Mutational analysis of a minibinder against ribonuclease VapC

The target is bacterial ribonuclease VapC: MRPAAAPRILVDSSLWIEYYRPDGRRHRREAVRDALAQDRVATSAIILIEVLQGAMTLEAYDALRDDFAALHWLDLTRATAEQAARVGFDLRRRGETVPATDLMIAATALNHECRLWHLDDHFERIARVVPLQQQKFR

Starting minibinder: SEKSLRIYKKVVRFEARQIKDLGEYLIKKSKKVKSEKEKKELLKKVEDFIDFVKDTLEFLEEELKKVLKE

Predicted starting complex, target first:
């Protein structure tokens, strides 16, 4: 029996924006760089949309699209949506809400057994009601 | 190997884009600097940029060595 491989990392849009920002923190950028070198970085539809829509020019948009094409792709399925809905329902019972996009991202990470890297408190709230492996970068 | 080379090429593309974007930002910012305080702040950012490029090149060199050993 082989030991479990290190999980893939779903990098949230909040961390990708930091990676590309001129004033982004070095340790955050280096973490993404290291994960890329380990071939662990994955992405999904919502993250792709959020990153690409932020491009300032069509040239930047095309470059980002091409770069992201080299990442591992995680599908969104009906099961993903149902899980995201259940997490949102459970959070509402606790008096909390998070955007549907964050619910879908978290459910994608859960369904694919990925670790989620991010800068957003919403994912810490989600982790209170499901066993989401996640890391908020300082 | 082909896999290791593909991964290396991916890393180079992501890192080169960071360097390009930061360099362009610094050039744009240099055109707007007016005060001595702003000039001092810009100089520090340029020093940080140079350090970042040096660290990036060292990282890419080490990763290439791994590819060549495979």
């Amino acid at each position: 029996m082989r030991p479990a491989a290190a999980p893939r990392i779903l990098v949230d849009s909040s961390l990708w924006i930091e990676y590309y920002r001129p004033d982004g923190r070095r340790h955050r950028r280096e973490a993404v760089r290291d994960a890329l070198a380990q071939d662990r970085v994955a992405t999904s539809a919502i993250i792709l949309i959020e990153v690409l829509q932020g491009a300032m020019t069509l040239e930047a948009y095309d470059a980002l699209r091409d770069d992201f094409a080299a990442l591992h792709w995680l599908d969104l399925t009906r099961a993903t949506a149902e899980q995201a809905a259940r997490v949102g329902f459970d959070l509402r019972r606790r008096g909390e809400t998070v955007p549907a996009t964050d619910l879908m991202i978290a459910a994608t990470a859960l369904n694919h057994e990925c670790r989620l890297w991010h800068l957003d408190d919403h994912f810490e709230r989600i982790a209170r009601v499901v066993p989401l492996q996640q890391q908020k970068f300082r | 190997s082909e896999k290791s080379l593909r991964i290396y090429k991916k890393v180079v593309r992501f890192e080169a884009r960071q360097i390009k974007d930061l360099g362009e930002y610094l050039i744009k910012k240099s055109k707007k600097v007016k005060s001595e305080k702003e000039k001092k702040e810009l100089l520090k950012k340029v020093e940080d940029f140079i350090d970042f490029v040096k660290d990036t090149l060292e990282f890419l060199e080490e990763e290439l060595k791994k590819v060549l050993k495979e």

All structures and outcomes here are computed, so every statement about binding is a prediction rather than an experimental result.

Design 1. Introducing R13N and F59S into the starting binder, the initial parent, is computed to be strongly unfavorable. In the parent, R13 forms a salt bridge with target D67, and F59 rests against target R33 and A37. The mutant cannot be placed reliably on the target, perhaps because short polar side chains replace both a charge pair and an aromatic surface. Neither mutation is kept.

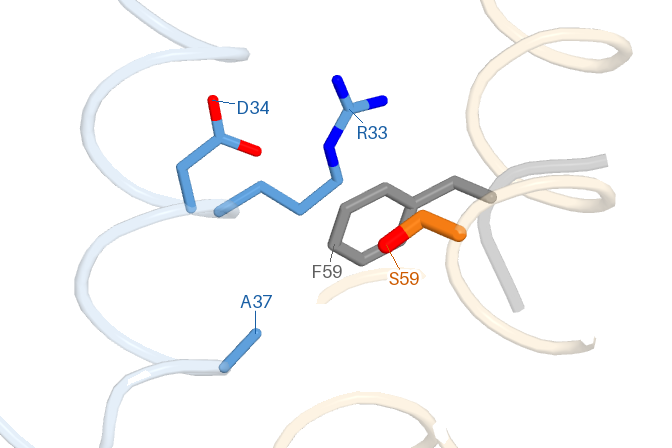
F59S near target R33, D34 and A37, with the old side chain in gray, the new one in orange and target residues in blue. The close-ups each come from a single predicted structure, whose polar contacts are dashed; the text follows the consensus of the predictions, so the two can differ.

Design 2. K10R, R13N and Q18E together are also computed to be strongly unfavorable, and the parent stays. Its K10 pairs with target D39, while Q18 hydrogen-bonds to the backbone of target Y19. Again no dependable binding arrangement emerges. The recurrence of R13N suggests that the salt bridge to target D67 matters, although neither design tests it alone.

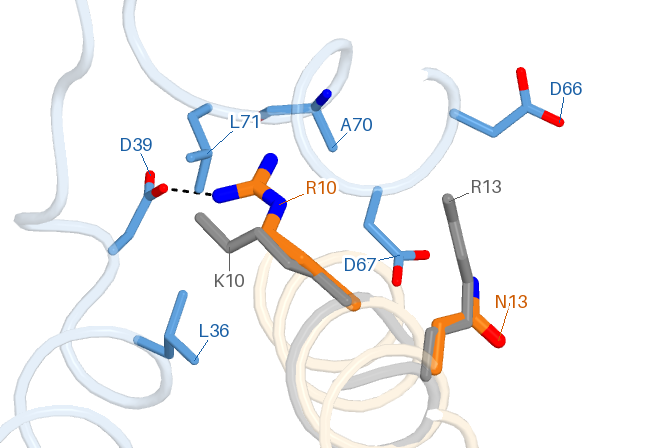
K10R and R13N with target D39, D67 and A70.

Design 3. The pair R17L and D48E is computed to be unfavorable and is dropped. Leucine retains the contact of R17 with target Y20 and adds target A63 and L64, but cannot form its salt bridge with target D67. E48 loses the backbone hydrogen bond that D48 makes with target R26. The added nonpolar contact apparently does not repay these polar losses.

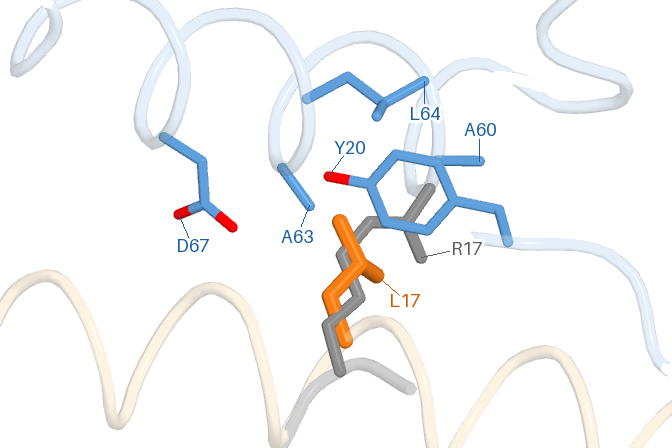
R17L among target Y20, A63, L64 and D67.

Design 4. With L22Y and Y25I, the change is computed to be unfavorable, leaving the parent in place. Both positions lie against target loop residue P22 before and after. Elsewhere, binder K10 gains a hydrogen bond to the target A70 backbone and binder D48 loses its bond to target R26. These contacts do not clearly explain the result.

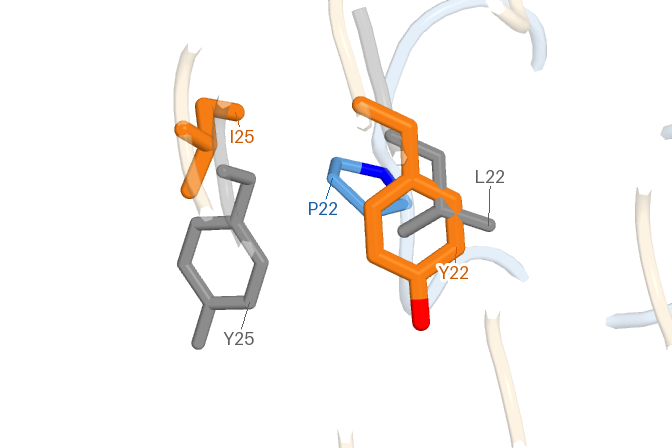
L22Y and Y25I beside target P22.

Design 5. Combining K10L and F14M is computed to be favorable, and this design becomes the parent. L10 stays against target A70 but gives up the salt bridge to target D39, which binder K3 takes over. M14 occupies the phenylalanine's site among target W16, Y19, L36 and D67, adding target Y20 while losing L71 and a backbone hydrogen bond to Y19. Leucine may suit the edge of this largely hydrophobic patch better than lysine, but the two effects cannot be separated.

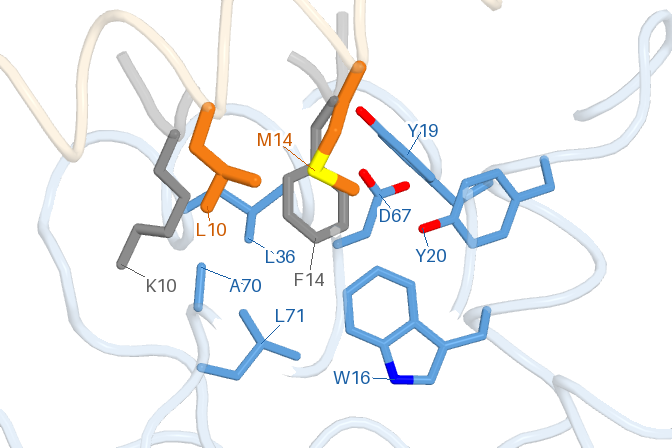
F14M and K10L with target W16, Y19, Y20, L36, D67 and A70.

Design 6. M14V, D55F and F59W are computed to be strongly unfavorable and are discarded. Valine, shorter than methionine, no longer reaches target W16 or L36. F55 removes an acid near target E30 but only grazes target R26, and W59 keeps its predecessor's contacts while adding a hydrogen bond to target D34. Underfilling the site at position 14 is a plausible cost, as is the loss of binder Q18's hydrogen bond to target Y19.

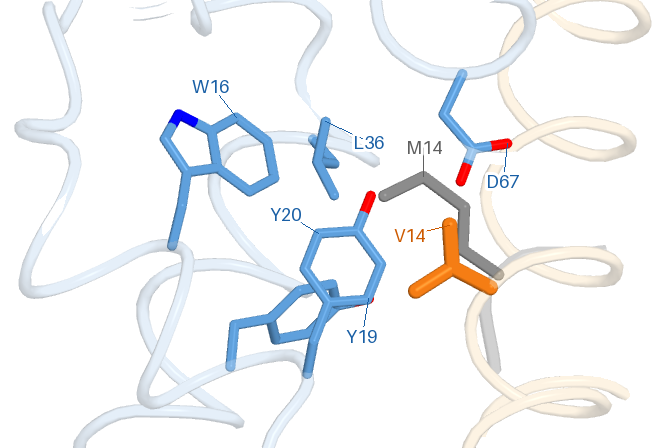
M14V facing target W16, Y19, Y20, L36 and D67.

Design 7. Mutations L10F and V11P are computed to be strongly unfavorable, so the parent is unchanged. Its L10 meets target A70 and its V11 meets target L36 and A37, whereas the mutant yields no trustworthy complex. Proline lacks a backbone amide hydrogen and probably distorts the binder's first helix, the main contact surface. This leaves the effect of phenylalanine unresolved.

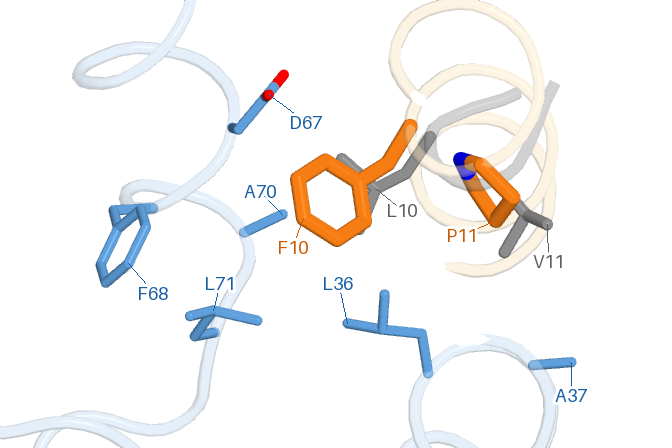
L10F and V11P near target L36, A37, A70 and L71.

Design 8. The set M14F, Y25M and E63P is computed to be strongly unfavorable and is not retained. F14 recovers target L71 and the backbone hydrogen bond to target Y19, and M25 still touches target P22. E63 makes only marginal contact with target A37, and P63 makes none that persists. These changes explain little, but proline may disrupt the binder's second helix.

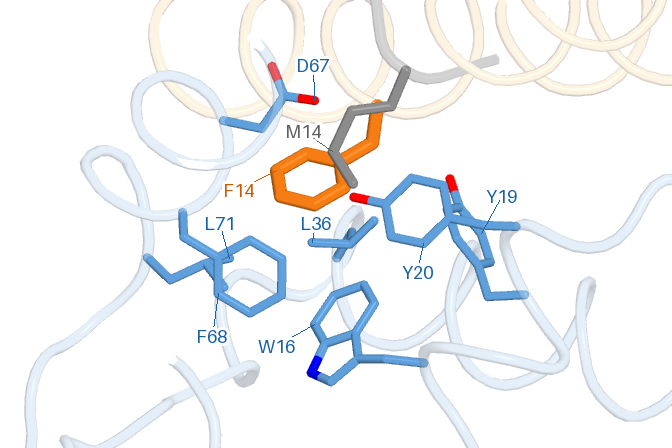
M14F among target W16, Y19, L36, D67 and L71.

Design 9. D51A with F59H is computed to be strongly unfavorable, and both are set aside. Position 51 only brushes target R26 as either aspartate or alanine. H59 keeps the contact with target R33 but loses target A37. The smaller, more polar ring may cover this helical surface poorly, and removing an acid near an arginine could also contribute.

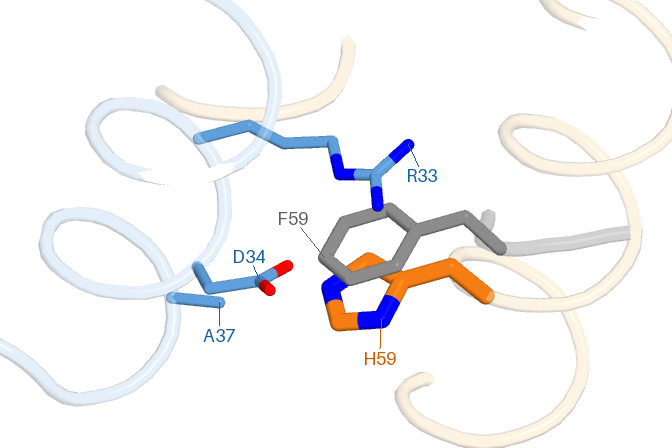
F59H beside target R33, D34 and A37.

Design 10. Together, M14F, F52Q and D55E are computed to be unfavorable, and the parent stands. F14 reaches target F68 and L71, and Q52 trades aromatic contact with target R29 for a hydrogen bond. E55 forms a salt bridge with target R26 but, like D55, remains close to the acidic target E30. Binder Q18 also loses its hydrogen bond to target Y19. No single cause is evident in this mixture of gains and losses.

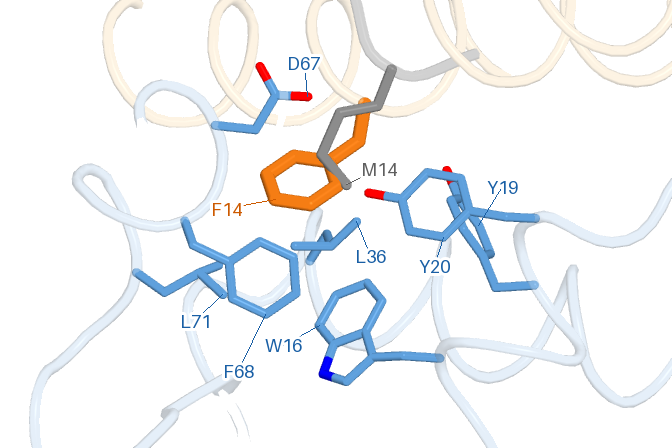
M14F with target W16, Y19, L36, F68 and L71.

Design 11. The mutations M14L and D21T are computed to be unfavorable and are not carried forward. Leucine preserves methionine's contacts except that with target W16, while T21 reaches target P22, which D21 does not. Binder R17 loses contact with target A63, and binder Q18 its hydrogen bond to target Y19. As with valine, a branched side chain may fit position 14 less well.

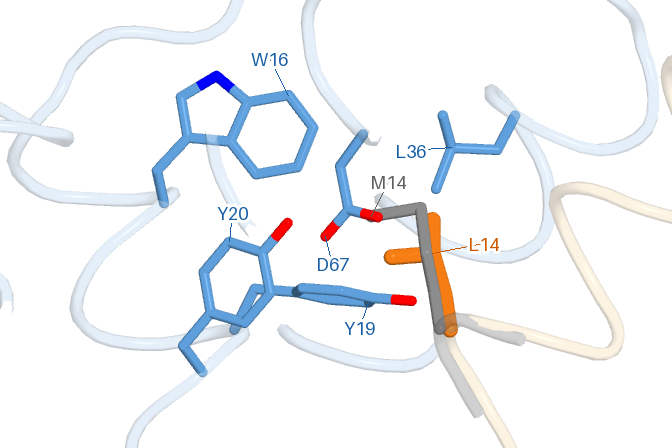
M14L near target W16, Y19, Y20, L36 and D67.

Design 12. L22E, D51S and F59H are computed to be unfavorable as a group, so the parent is retained. E22 stays against target P22 and adds salt bridges to target R26 and R29, while S51 drops a faint contact with R26. H59 again loses target A37, and binder M14 slips away from target W16. The new charge pairs seem insufficient to offset the reduced hydrophobic contact.

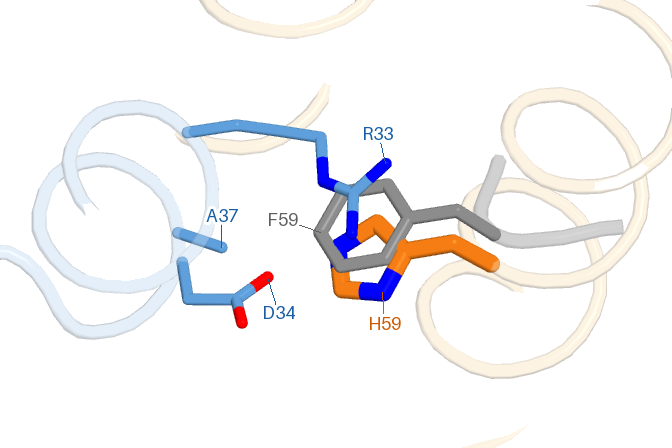
F59H with target R33, D34 and A37.

Design 13. Pairing M14F with E15I is computed to be strongly unfavorable, and neither is adopted. F14 again reaches target L71. In the parent, E15 hydrogen-bonds to target Y19 and lies along target R33, whereas isoleucine only skims Y19. Binder L22 and F59 also lose target P22 and R33, respectively. The glutamate may help seat both binder helices.

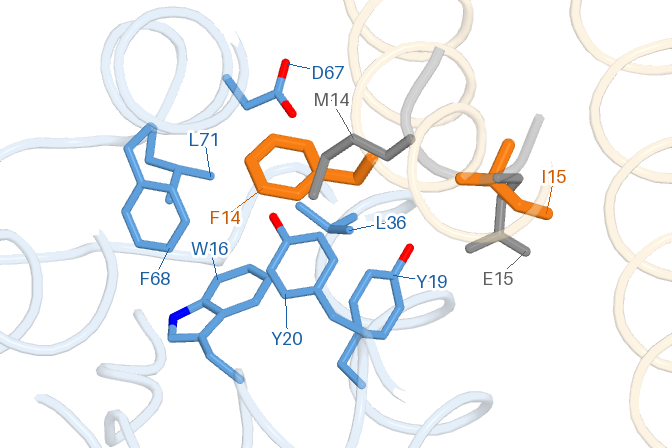
M14F and E15I with target W16, Y19, L36 and L71.

Design 14. For E15G and Y25S, the outcome is computed to be unfavorable, and the parent is kept. Glycine abandons the contacts with target Y19 and R33, and serine scarcely reaches target P22, against which tyrosine rests. Binder M14 loses target W16, and binder Q18 its hydrogen bond to Y19. Both mutations remove contact surface, and glycine may also loosen the helix.

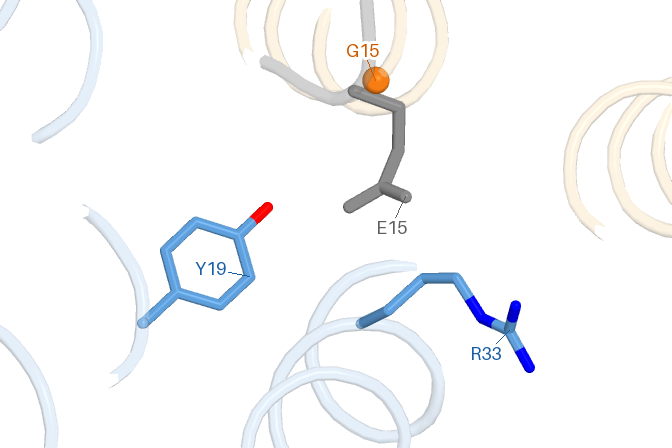
E15G opposite target Y19 and R33.

Design 15. The triple mutation K3H, I7W and R17Y is computed to be strongly unfavorable and is discarded. The parent's K3 and R17 form salt bridges with target D39 and D67, respectively, and its I7 fits against target A37 and D39. The mutant has no reliably predicted placement. Losing both positive charges could account for this, as could crowding by tryptophan.

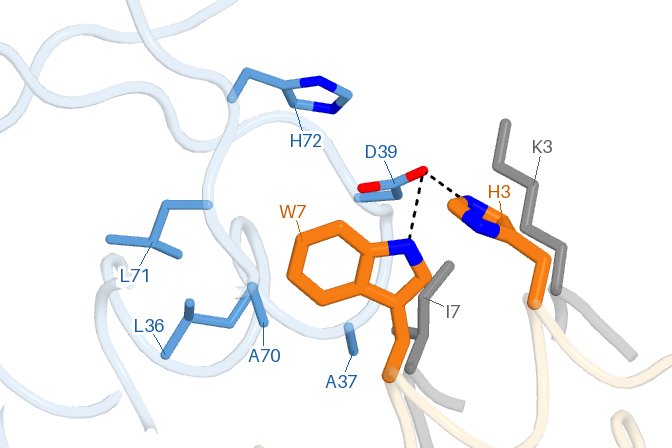
I7W and K3H near target L36, A37 and D39.

Design 16. R6H plus F59Y is computed to be unfavorable, and the parent persists. H6 loses the arginine's slight contact with target A70. Y59 keeps target R33 and hydrogen-bonds to target D34, but no longer lies against target A37. As with tryptophan in design 6, a bond to D34 brings no net gain, suggesting that phenylalanine suits this site.

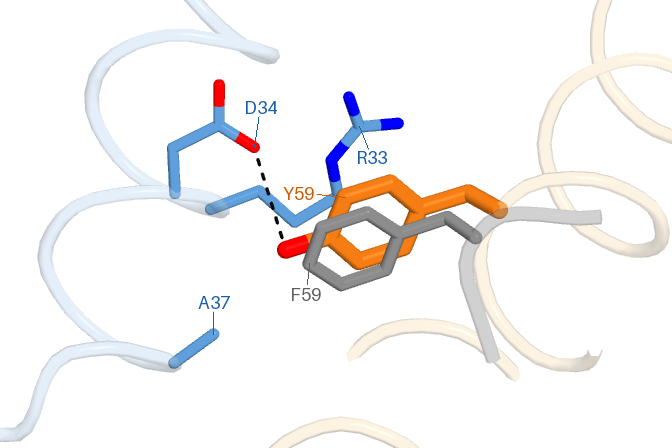
F59Y next to target R33, D34 and A37.

Design 17. L22R, F52D and D55N are computed to be favorable, giving a new parent. R22 maintains the contact with target P22 and adds a hydrogen bond to its backbone, despite lying near the positive target R29. D52 replaces aromatic contact with R29 by salt bridges to target R26 and R29, and binder D51 now also pairs with R26. N55 removes the negative charge beside target E30. Better charge matching is a likely explanation, although no mutation is isolated.

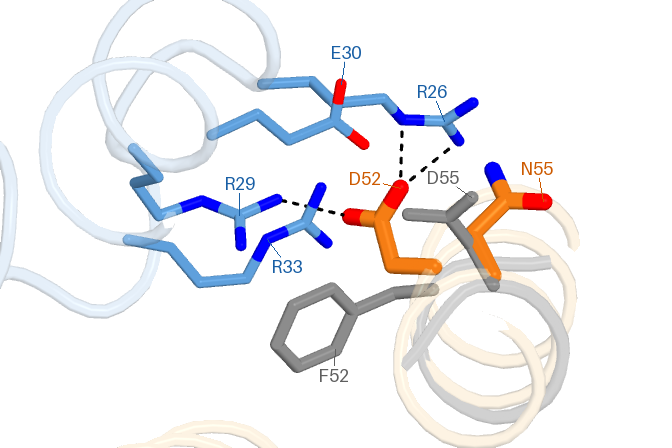
D55N and F52D facing target R26, R29, E30 and R33.

Design 18. On this parent, M14F and D51E are computed to be favorable, and both are kept. Relative to methionine, F14 gives up target Y20 but gains target W16, F68 and L71 and a backbone hydrogen bond to Y19. E51 largely loses the salt bridge with target R26. Binder Q18 exchanges its hydrogen bonds to Y19 for contact with Y20, while binder E15 gains a backbone hydrogen bond to Y19 and binder L10 reaches target L36. Fuller hydrophobic packing probably drives the gain, which suggests that accompanying mutations or the earlier parent held back M14F in designs 8, 10 and 13.

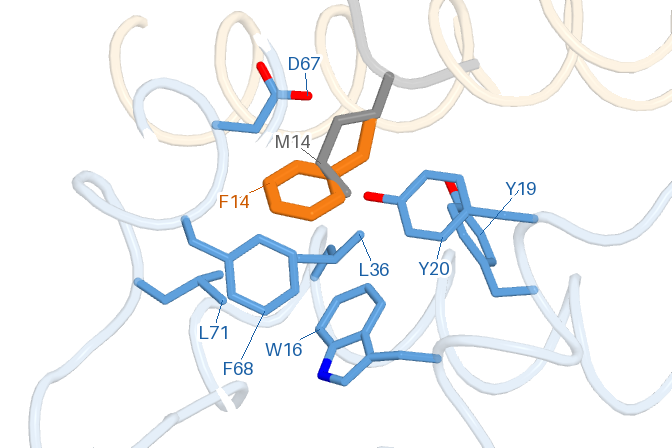
M14F among target W16, Y19, Y20, L36, F68 and L71.

Design 18 is the best overall, with a confidently predicted interface, and is computed to be much more favorable than the start. It carries K10L, L22R, D51E, F52D and D55N, with position 14 restored to phenylalanine.

Final minibinder: SEKSLRIYKLVVRFEARQIKDRGEYLIKKSKKVKSEKEKKELLKKVEDFIEDVKNTLEFLEEELKKVLKE

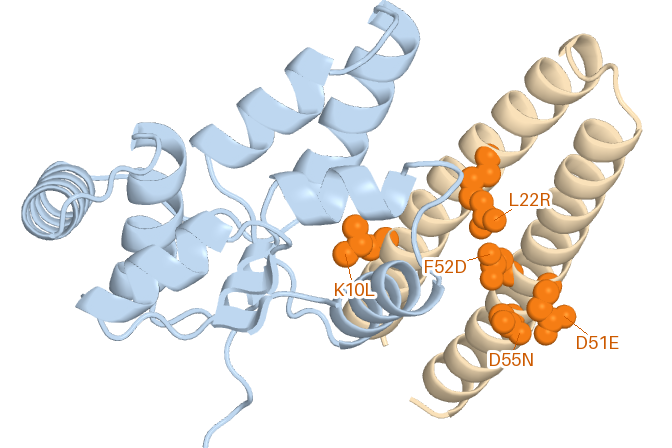
The final complex, with the target in pale blue, the binder in pale orange and side chains that differ from the start as orange spheres.

The predictions favor a binder whose first helix presents a large hydrophobic residue at position 14, phenylalanine in the best design, to target W16, Y19, L36, F68 and L71. Aliphatic I7, L10 and V11 extend this surface across target L36, A37 and A70. Around it, they favor arginines at 13 and 17 for target D67, a basic residue at 3 or 6 for target D39, and glutamate at 15 for target Y19 and R33. Binder R22 and Y25 cover target P22. On the second helix, the preferred combination is aspartate at 52 for target R26 and R29, neutral asparagine at 55 beside target E30, and phenylalanine at 59 against target R33 and A37.

The predictions disfavor designs with proline in either helix, valine or leucine at 14, or replacements for R13, E15, R17 or F59. Because every design combines mutations, these preferences are inferred from recurring patterns rather than established one residue at a time.